# Fitting a minibinder to an IrrE N-terminal-like domain

The binder covers a varied surface on its target, an IrrE N-terminal-like domain-containing protein: strands bearing both hydrophobic and polar side chains, neighboring loops, and helices that offer histidines and acidic residues. Every gain, loss or lack of change described here is computed rather than measured, as is every structure.

Target sequence: MNCVKCIKFEADKIIKKYVNELGYLDPMLIVKNLKRVHFSIEPLSDSVNGFYNYISPNKQMIIINSNLSEEEFNFTLFHELGHYFLGHKDKLLLNSSFTMNLKEEYQADLFATYMYMNYKDINQSKDICIYPKRISELKEKF

Starting binder, 63 residues: MPPDLALVAFRKSPDTFHVYAFDFDTSRLVYQGVVSRERLEEMADRFLAAGNDFVLSKRRLGQ

The predicted pose of the binder on its target:
């Protein structure tokens, strides 16, 4: 199994769709075009940049923290879109221990890294981008 | 049109939760406070009985 190749394949479909029609890649346009996803920018705890929840096919949500910089916002939005496009639908049961799905978070970070690299390149942003160390290491996977 | 709501909970500690109400018509998320597990179960039961939704988010709000 090649998780990176599968994630790249899914991301490339999205990139081709928007680039072929518009010549640019915009995560806000992507999320606004997802008819079954309810999107909002809301104040959240400073410890959370955003989240994705799946309740049912027509009841999905992406919320991004209102306190983010432009770069943090765009990367975070691509991360949450990663959950949507990669089909991360599992729910926690109320009586279970808190458990973050580290595999899904890693996959969403890979998706976001690849999308963000293309976003900067396609939108002709050639300036130095500040990446967290973890994201800089993920770039090497592509 | 009846409201289309979800109760969205985030674990704060083993027995306490941050709770929000999400409105699918407006896409707005409104904070409701911190509640015990027992209180959250009561709220979730009421939301589900009214035809609304409940989700425990995978994200932890540990503050």
């Amino acid at each position: 199994m090649n998780c990176v190749k599968c994630i790249k394949f899914e991301a490339d479909k999205i990139i081709k769709k928007y680039v072929n029609e518009l010549g640019y890649l915009d995560p806000m346009l992507i999320v606004k075009n997802l008819k079954r996803v309810h999107f909002s920018i809301e104040p959240l705890s400073d410890s959370v940049n955003g989240f994705y929840n799946y309740i049912s096919p027509n009841k999905q949500m992406i919320i991004i923290n209102s306190n983010l910089s432009e770069e943090e916002f765009n990367f975070t939005l691509f991360h949450e879109l990663g959950h949507y496009f990669l089909g991360h639908k599992d729910k926690l049961l109320l009586n279970s221990s808190f458990t973050m799905n580290l595999k899904e978070e890693y996959q969403a970070d890979l998706f976001a890294t690849y999308m963000y690299m293309n976003y900067k390149d396609i939108n002709q942003s050639k300036d130095i981008c500040i990446y967290p160390k973890r994201i800089s290491e993920l770039k090497e996977k592509f | 049109m009846p409201p289309d709501l979800a109760l969205v909970a985030f674990r704060k500690s083993p027995d306490t939760f941050h709770v929000y109400a999400f409105d699918f018509d407006t896409s707005r998320l409104v904070y409701q406070g911190v509640v015990s597990r027992e209180r959250l179960e009561e709220m979730a039961d009421r939301f589900l009985a009214a035809g609304n939704d409940f989700v425990l988010s995978k994200r932890r709000l540990g503050q």

All edits are in the binder, and each variant is built on and compared with the best design so far.

## The target's strands and flanking loops

What happens if the binder's second strand takes the edit Tyr20 to Arg?

Result: Predicted affinity decreases sharply, and the starting design stays. Tyr20 only grazes target Leu44, yet with arginine no reliable complex emerges. So light a contact does not explain the loss, though a charge may be unwelcome here.

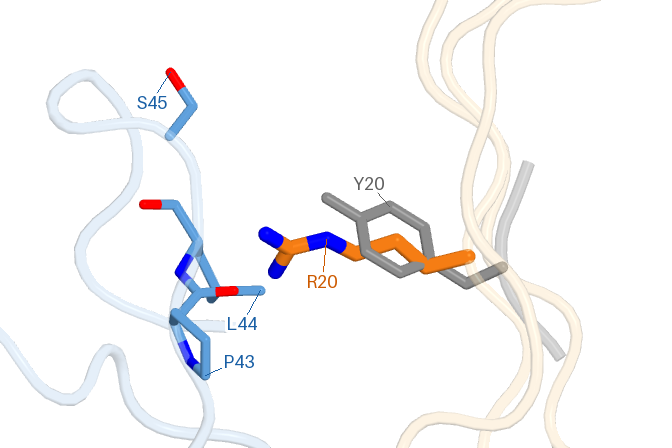
Tyr20 (gray) to Arg (orange), laid onto the earlier design's pose, with target Pro43, Leu44 and Ser45 in blue. Dashes in these pictures mark polar contacts in a single prediction; only those that persist from model to model count as bonds in the text.

What about Leu29 to Arg in the third strand, Leu56 to Phe in the fourth, and Arg60 to Met in the tail?

Result: The combination is predicted to be strongly deleterious. Leu29 rests against target Glu42 and Phe51, and Leu56 against target Leu92 and Leu94, while Arg60 makes little contact. The variant cannot be placed with confidence, possibly because the leucines' packing is disturbed.

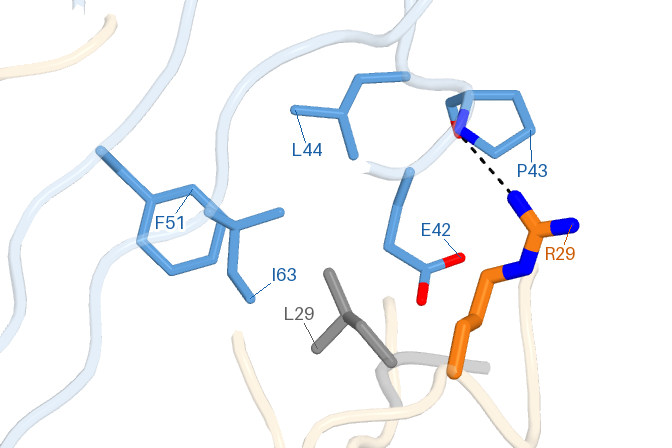
Leu29 to Arg beside target Glu42, Phe51 and Ile63.

How does Ser27 to Val, in the third strand, fare with Leu56 to Asp?

Result: Predicted affinity decreases greatly, and the binding mode becomes uncertain. Ser27 hydrogen-bonds to target Ser40 through its backbone, which valine could also do. Aspartate beside the target's leucines is the likelier problem, although the edits are not separated.

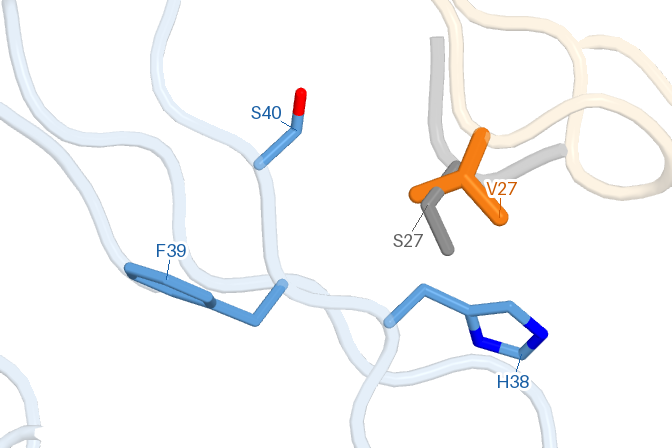
Ser27 to Val near target His38, Phe39 and Ser40.

What comes of Phe24 to His in a loop, plus Arg37 to Met in the helix?

Result: The pair is predicted to be highly deleterious, leaving no dependable pose. Phe24 nestles among target His38, Ile55, Lys59 and Met61, and Arg37 hydrogen-bonds to the backbone of target Leu94. Histidine is more polar than phenylalanine and methionine's side chain cannot donate that bond, so either could matter.

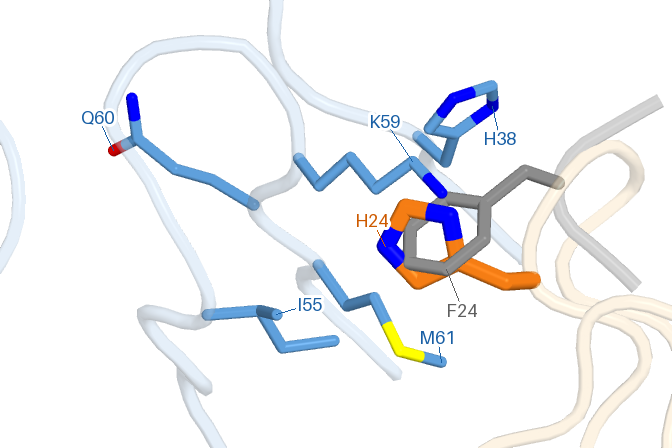
Phe24 to His among target His38, Ile55, Lys59 and Met61.

And Phe24 to Ile, with Val55 to Met in the fourth strand?

Result: Predicted affinity decreases. Ile24 keeps target Ile55 and Lys59 but loses His38 and Met61, while Met55 trades target Ile55 for Phe51. The binder shifts, and its Asp4 loses a salt bridge to target Lys59. A broad ring may span this patch better than a branched chain.

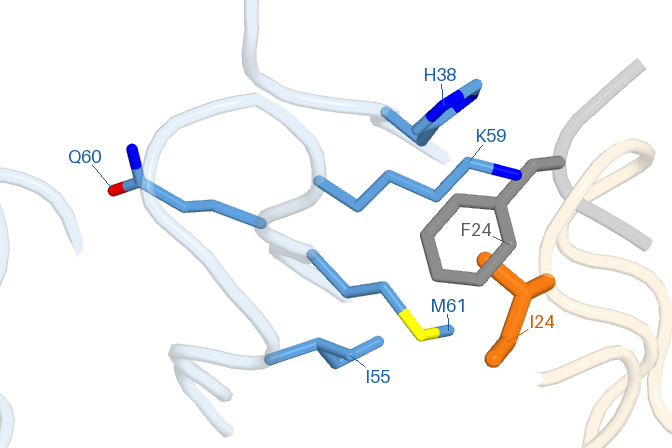
Phe24 to Ile with target His38, Ile55, Lys59 and Met61.

What follows from Phe22 to Gln in the second strand, Leu29 to Arg and Arg60 to Val?

Result: There is a large decrease in predicted affinity, with no trustworthy placement. Phe22 lies against target His38, Met61 and Ile63, a largely nonpolar patch that glutamine probably suits poorly. Arg29 also recurs, so the blame cannot be assigned.

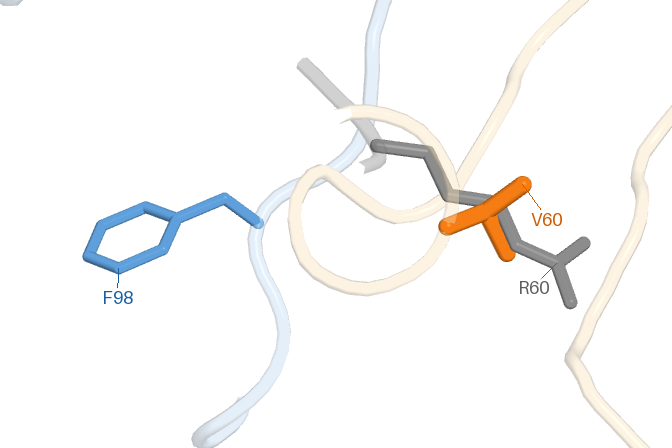
Arg60 to Val near target Phe98.

What do Phe10 to Tyr, in the first strand, and Ser27 to Asn do together?

Result: They are predicted to be beneficial, and both are carried forward. Tyr10 still packs against target Phe51 and adds hydrogen bonds to target Asn53 and the Tyr52 backbone. Asn27 keeps the backbone bond to target Ser40, and also touches and hydrogen-bonds to target His38. Either addition could account for the gain, which comes despite some contacts lost elsewhere.

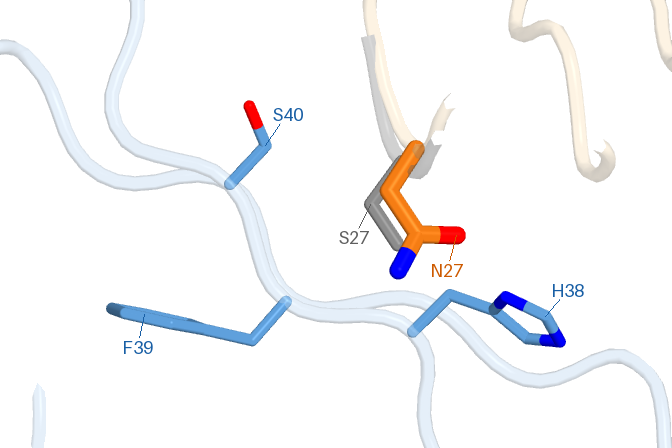
Ser27 to Asn alongside target His38, Phe39 and Ser40.

## Around target Phe51 and the leucine-rich loop

How does the design respond to Arg11 to His in the first strand, Leu56 to Trp and Arg60 to Phe?

Result: Predicted affinity decreases steeply. Positions 11 and 60 both let go of target Phe98. Trp56 reaches it, but loses target Leu94 and the backbone pairing with Leu92. The binder shifts, perhaps to accommodate the larger ring, and its Tyr10 leaves target Phe51.

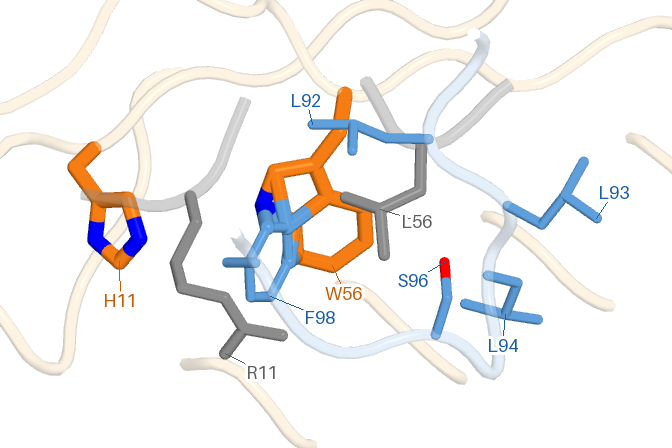
Leu56 to Trp and Arg11 to His with target Leu92, Leu94 and Phe98.

What does Tyr20 to Phe do alone?

Result: It is predicted to be neutral and is not adopted. Either ring lies against target Phe51, suggesting that the hydroxyl contributes little.

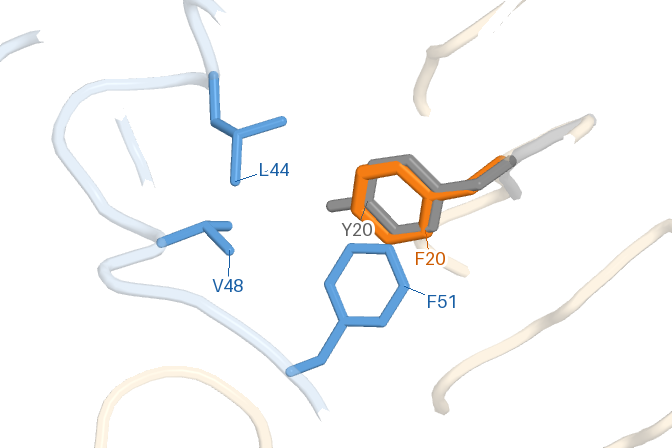
Tyr20 to Phe near target Leu44, Val48 and Phe51.

What if Tyr10 to Ile is paired with Val55 to Ile?

Result: This variant is predicted to be strongly deleterious. Ile10 touches target Val48 and Phe51 but cannot make tyrosine's hydrogen bonds. Ile55 exchanges target Lys91 for Asn53 and Met61, and the binder moves. The new packing apparently fails to compensate.

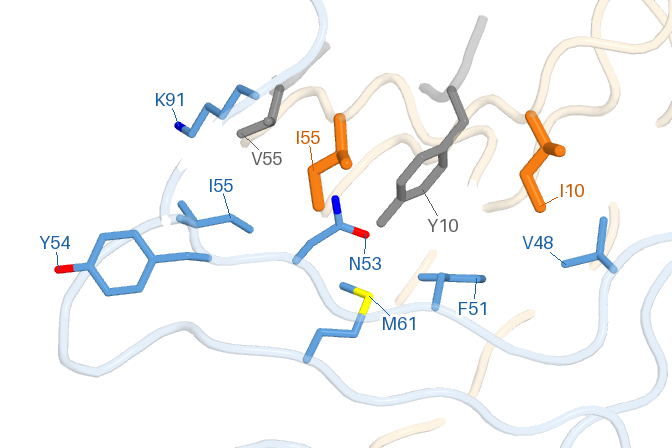
Val55 to Ile and Tyr10 to Ile facing target Val48, Phe51, Asn53 and Ile55.

How about Tyr10 to Asn, Gln32 to Tyr in the third strand, and Lys58 to Asp in the tail?

Result: Predicted affinity decreases markedly. In a shifted pose, Asn10 hardly reaches target Phe51, Tyr32 loses glutamine's bond to the backbone of target Pro43, and Asp58 lacks the backbone pairing with target Asn101. Any of these losses could contribute.

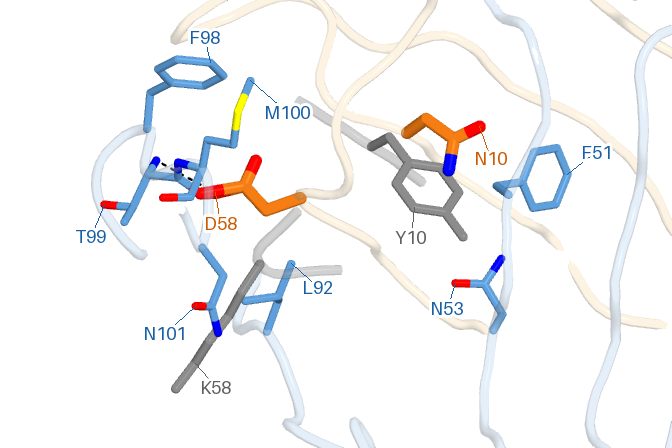
Lys58 to Asp and Tyr10 to Asn with target Phe51, Leu92, Met100 and Asn101.

What is the effect of Leu40 to Phe in the helix and Gln63 to Lys at the C terminus?

Result: Predicted affinity is essentially unchanged, and neither edit is kept. Position 40 loses target Leu94 and position 63 its backbone bond to target Asn49. New contacts from binder Ser57 and Arg59 to target Asp90 may offset this.

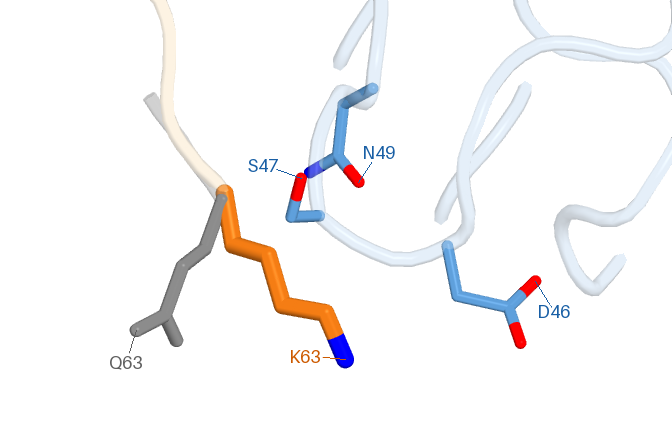
Gln63 to Lys beside target Asp46, Ser47 and Asn49.

Where do Asp4 to Lys, near the N terminus, Phe24 to Ile and Leu56 to Ile lead?

Result: Together they are predicted to be severely deleterious, with no credible complex. Asp4 forms a salt bridge with target Lys59, which lysine would be expected to repel. The isoleucines may also disturb packing around target Met61 and Leu92.

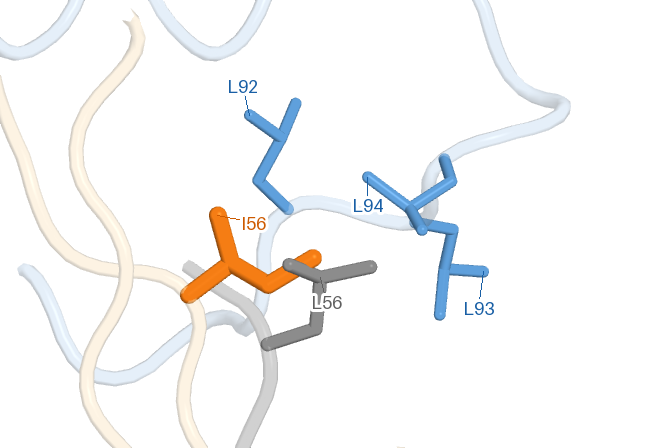
Leu56 to Ile next to target Leu92, Leu93 and Leu94.

What does His18 to Tyr do in the second strand?

Result: The edit is predicted to be neutral, so histidine stays. His18 merely brushes target Ser47 and Val48, whereas tyrosine hydrogen-bonds to the first and leans on the second. Added contacts need not raise predicted affinity.

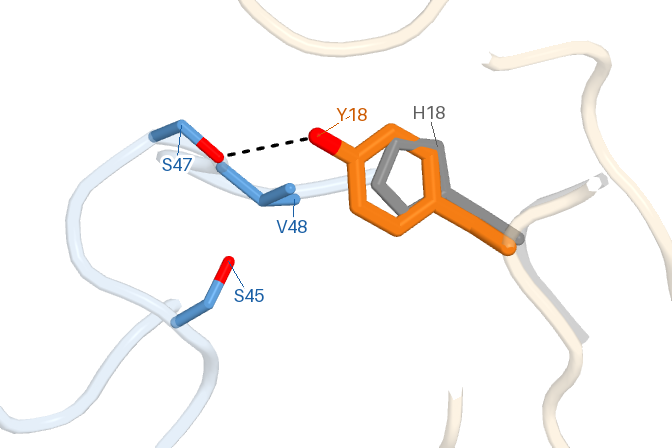
His18 to Tyr with target Ser45, Ser47 and Val48.

## Target Asn53 and the surface under the binder's tail

How does Ser57 to Trp fare in the fourth strand?

Result: Predicted affinity decreases. Serine makes only glancing contacts, while tryptophan hydrogen-bonds to target Asn53 and presses against it and Leu92. However, binder Arg11 loses target Phe98 and binder Phe54 loses target Leu94, so the bulk may unsettle the fit along that loop.

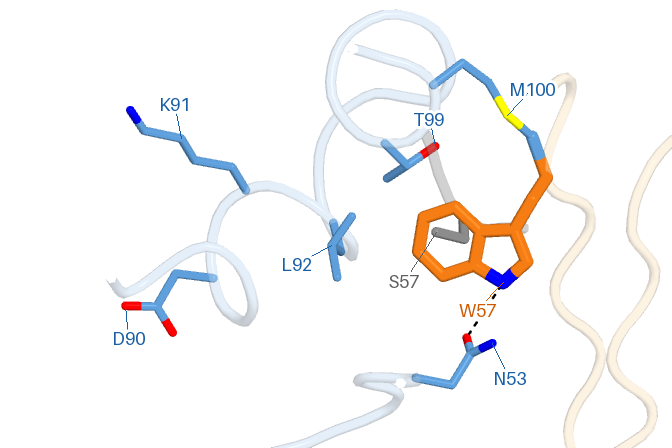
Ser57 to Trp among target Asn53, Asp90, Lys91 and Leu92.

What about Lys58 to Asn, one position along?

Result: Predicted affinity increases, making this the best design so far. The backbone pairing with target Asn101 survives, while packing moves from target Asp90 and Leu92 to Leu93 and Phe98, and a hydrogen bond forms to the backbone of target Thr99. A short, neutral amide seems to suit this loop.

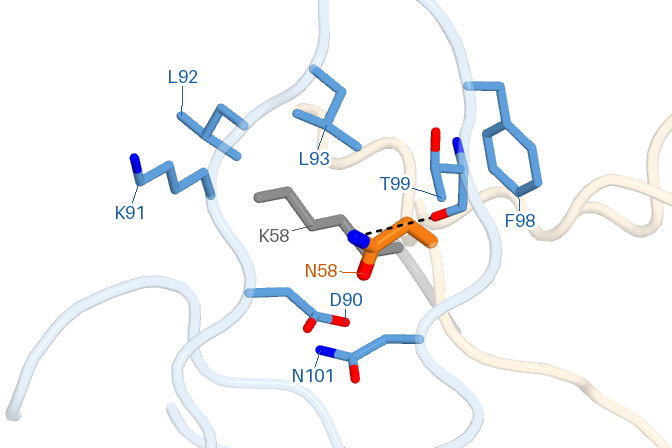
Lys58 to Asn with target Leu93, Phe98, Thr99 and Asn101.

What happens with Val8 to Thr in the first strand, Tyr20 to Phe, and Gly62 to Tyr in the tail?

Result: The set is predicted to be beneficial, and all three edits are kept. Thr8 gives up target Met61 but adds a hydrogen bond to Asn53. Tyr62 covers target Ser47 and Val48, which glycine scarcely reached, and Phe20 stays on target Phe51. Since Phe20 was neutral alone, the other two are likelier sources of the gain.

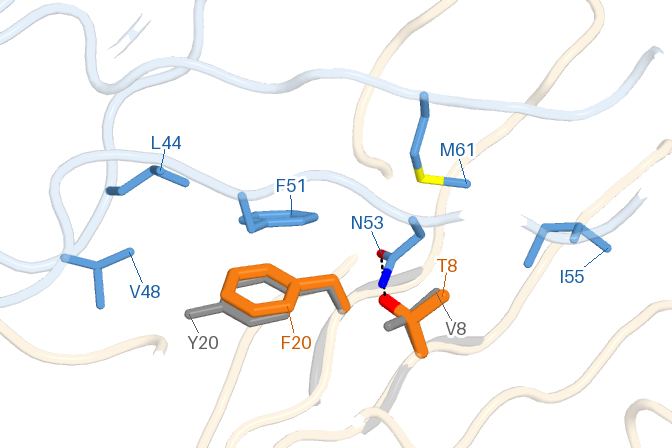
Val8 to Thr and Tyr20 to Phe facing target Phe51, Asn53 and Met61.

What does Val55 to Asp do by itself?

Result: It is predicted to be deleterious. Aspartate stays against target Ile55, touches Lys91 and hydrogen-bonds to Asn53, but binder Thr8 and Tyr10 lose their own bonds to that asparagine, which suggests competition for one partner. Binder Arg60 also loses its salt bridge to target Glu105.

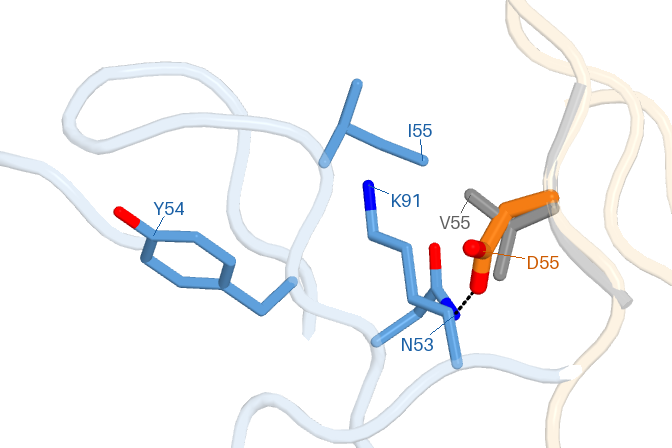
Val55 to Asp near target Asn53, Ile55 and Lys91.

And what of Phe20 to Asp, Leu56 to Lys and, in the tail, Arg59 to Glu?

Result: Predicted affinity decreases drastically, and no convincing pose remains. Charges replace the nonpolar side chains lying against target Phe51 and Leu93. Arg59 sits against target His83 and His88 and forms a salt bridge with Glu104, which glutamate would probably repel. Each edit is a plausible cause.

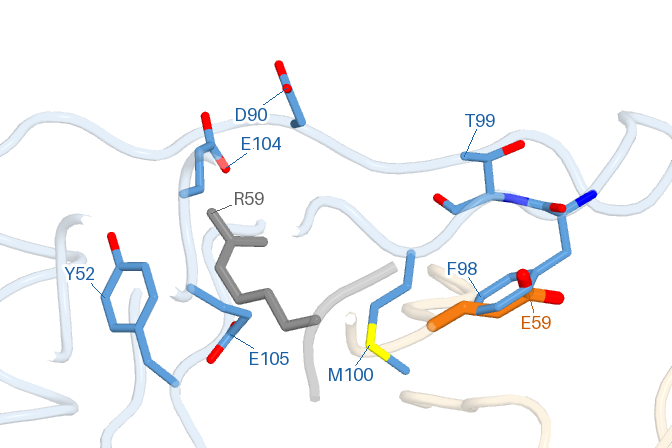
Arg59 to Glu, laid onto the earlier design's pose, with target Asp90, Glu104 and Glu105.

## The whole interface

The best design overall carries Val8 to Thr, Phe10 to Tyr, Tyr20 to Phe, Ser27 to Asn, Lys58 to Asn and Gly62 to Tyr. Its predicted affinity is far above that of the start, and its interface is modelled with confidence.

Final sequence: MPPDLALTAYRKSPDTFHVFAFDFDTNRLVYQGVVSRERLEEMADRFLAAGNDFVLSNRRLYQ

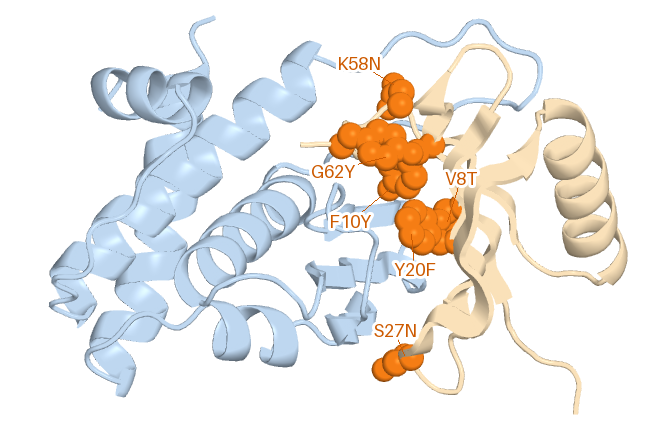
The final complex, with the target pale blue, the binder pale orange and side chains that differ from the start as orange spheres.

Against the target's strands, the predictions favor aromatic rings with polar groups beside them. Binder Tyr10 and either Phe or Tyr at position 20 cover target Phe51, while binder Phe22 and Phe24 cover target His38 and Met61. Hydroxyl-bearing residues at positions 8 and 10 bond to target Asn53, and an amide at 27 to target His38.

Along the fourth strand and tail, they favor valine at 55, leucine at 56, a small residue at 57, asparagine at 58 and possibly a ring at 62. Charges are complementary: binder Asp4 and Asp53 meet target Lys59, and binder Arg59 and Arg60 meet target Glu104, Glu105 and Asp109.

Single edits argue against arginine at 20, aspartate at 55 and tryptophan at 57. With less certainty, because the edits came in groups, the predictions also disfavor replacing Leu56, putting arginine at 29, giving up the six-membered rings at 10, 22 or 24, and reversing the charges at 4 or 59.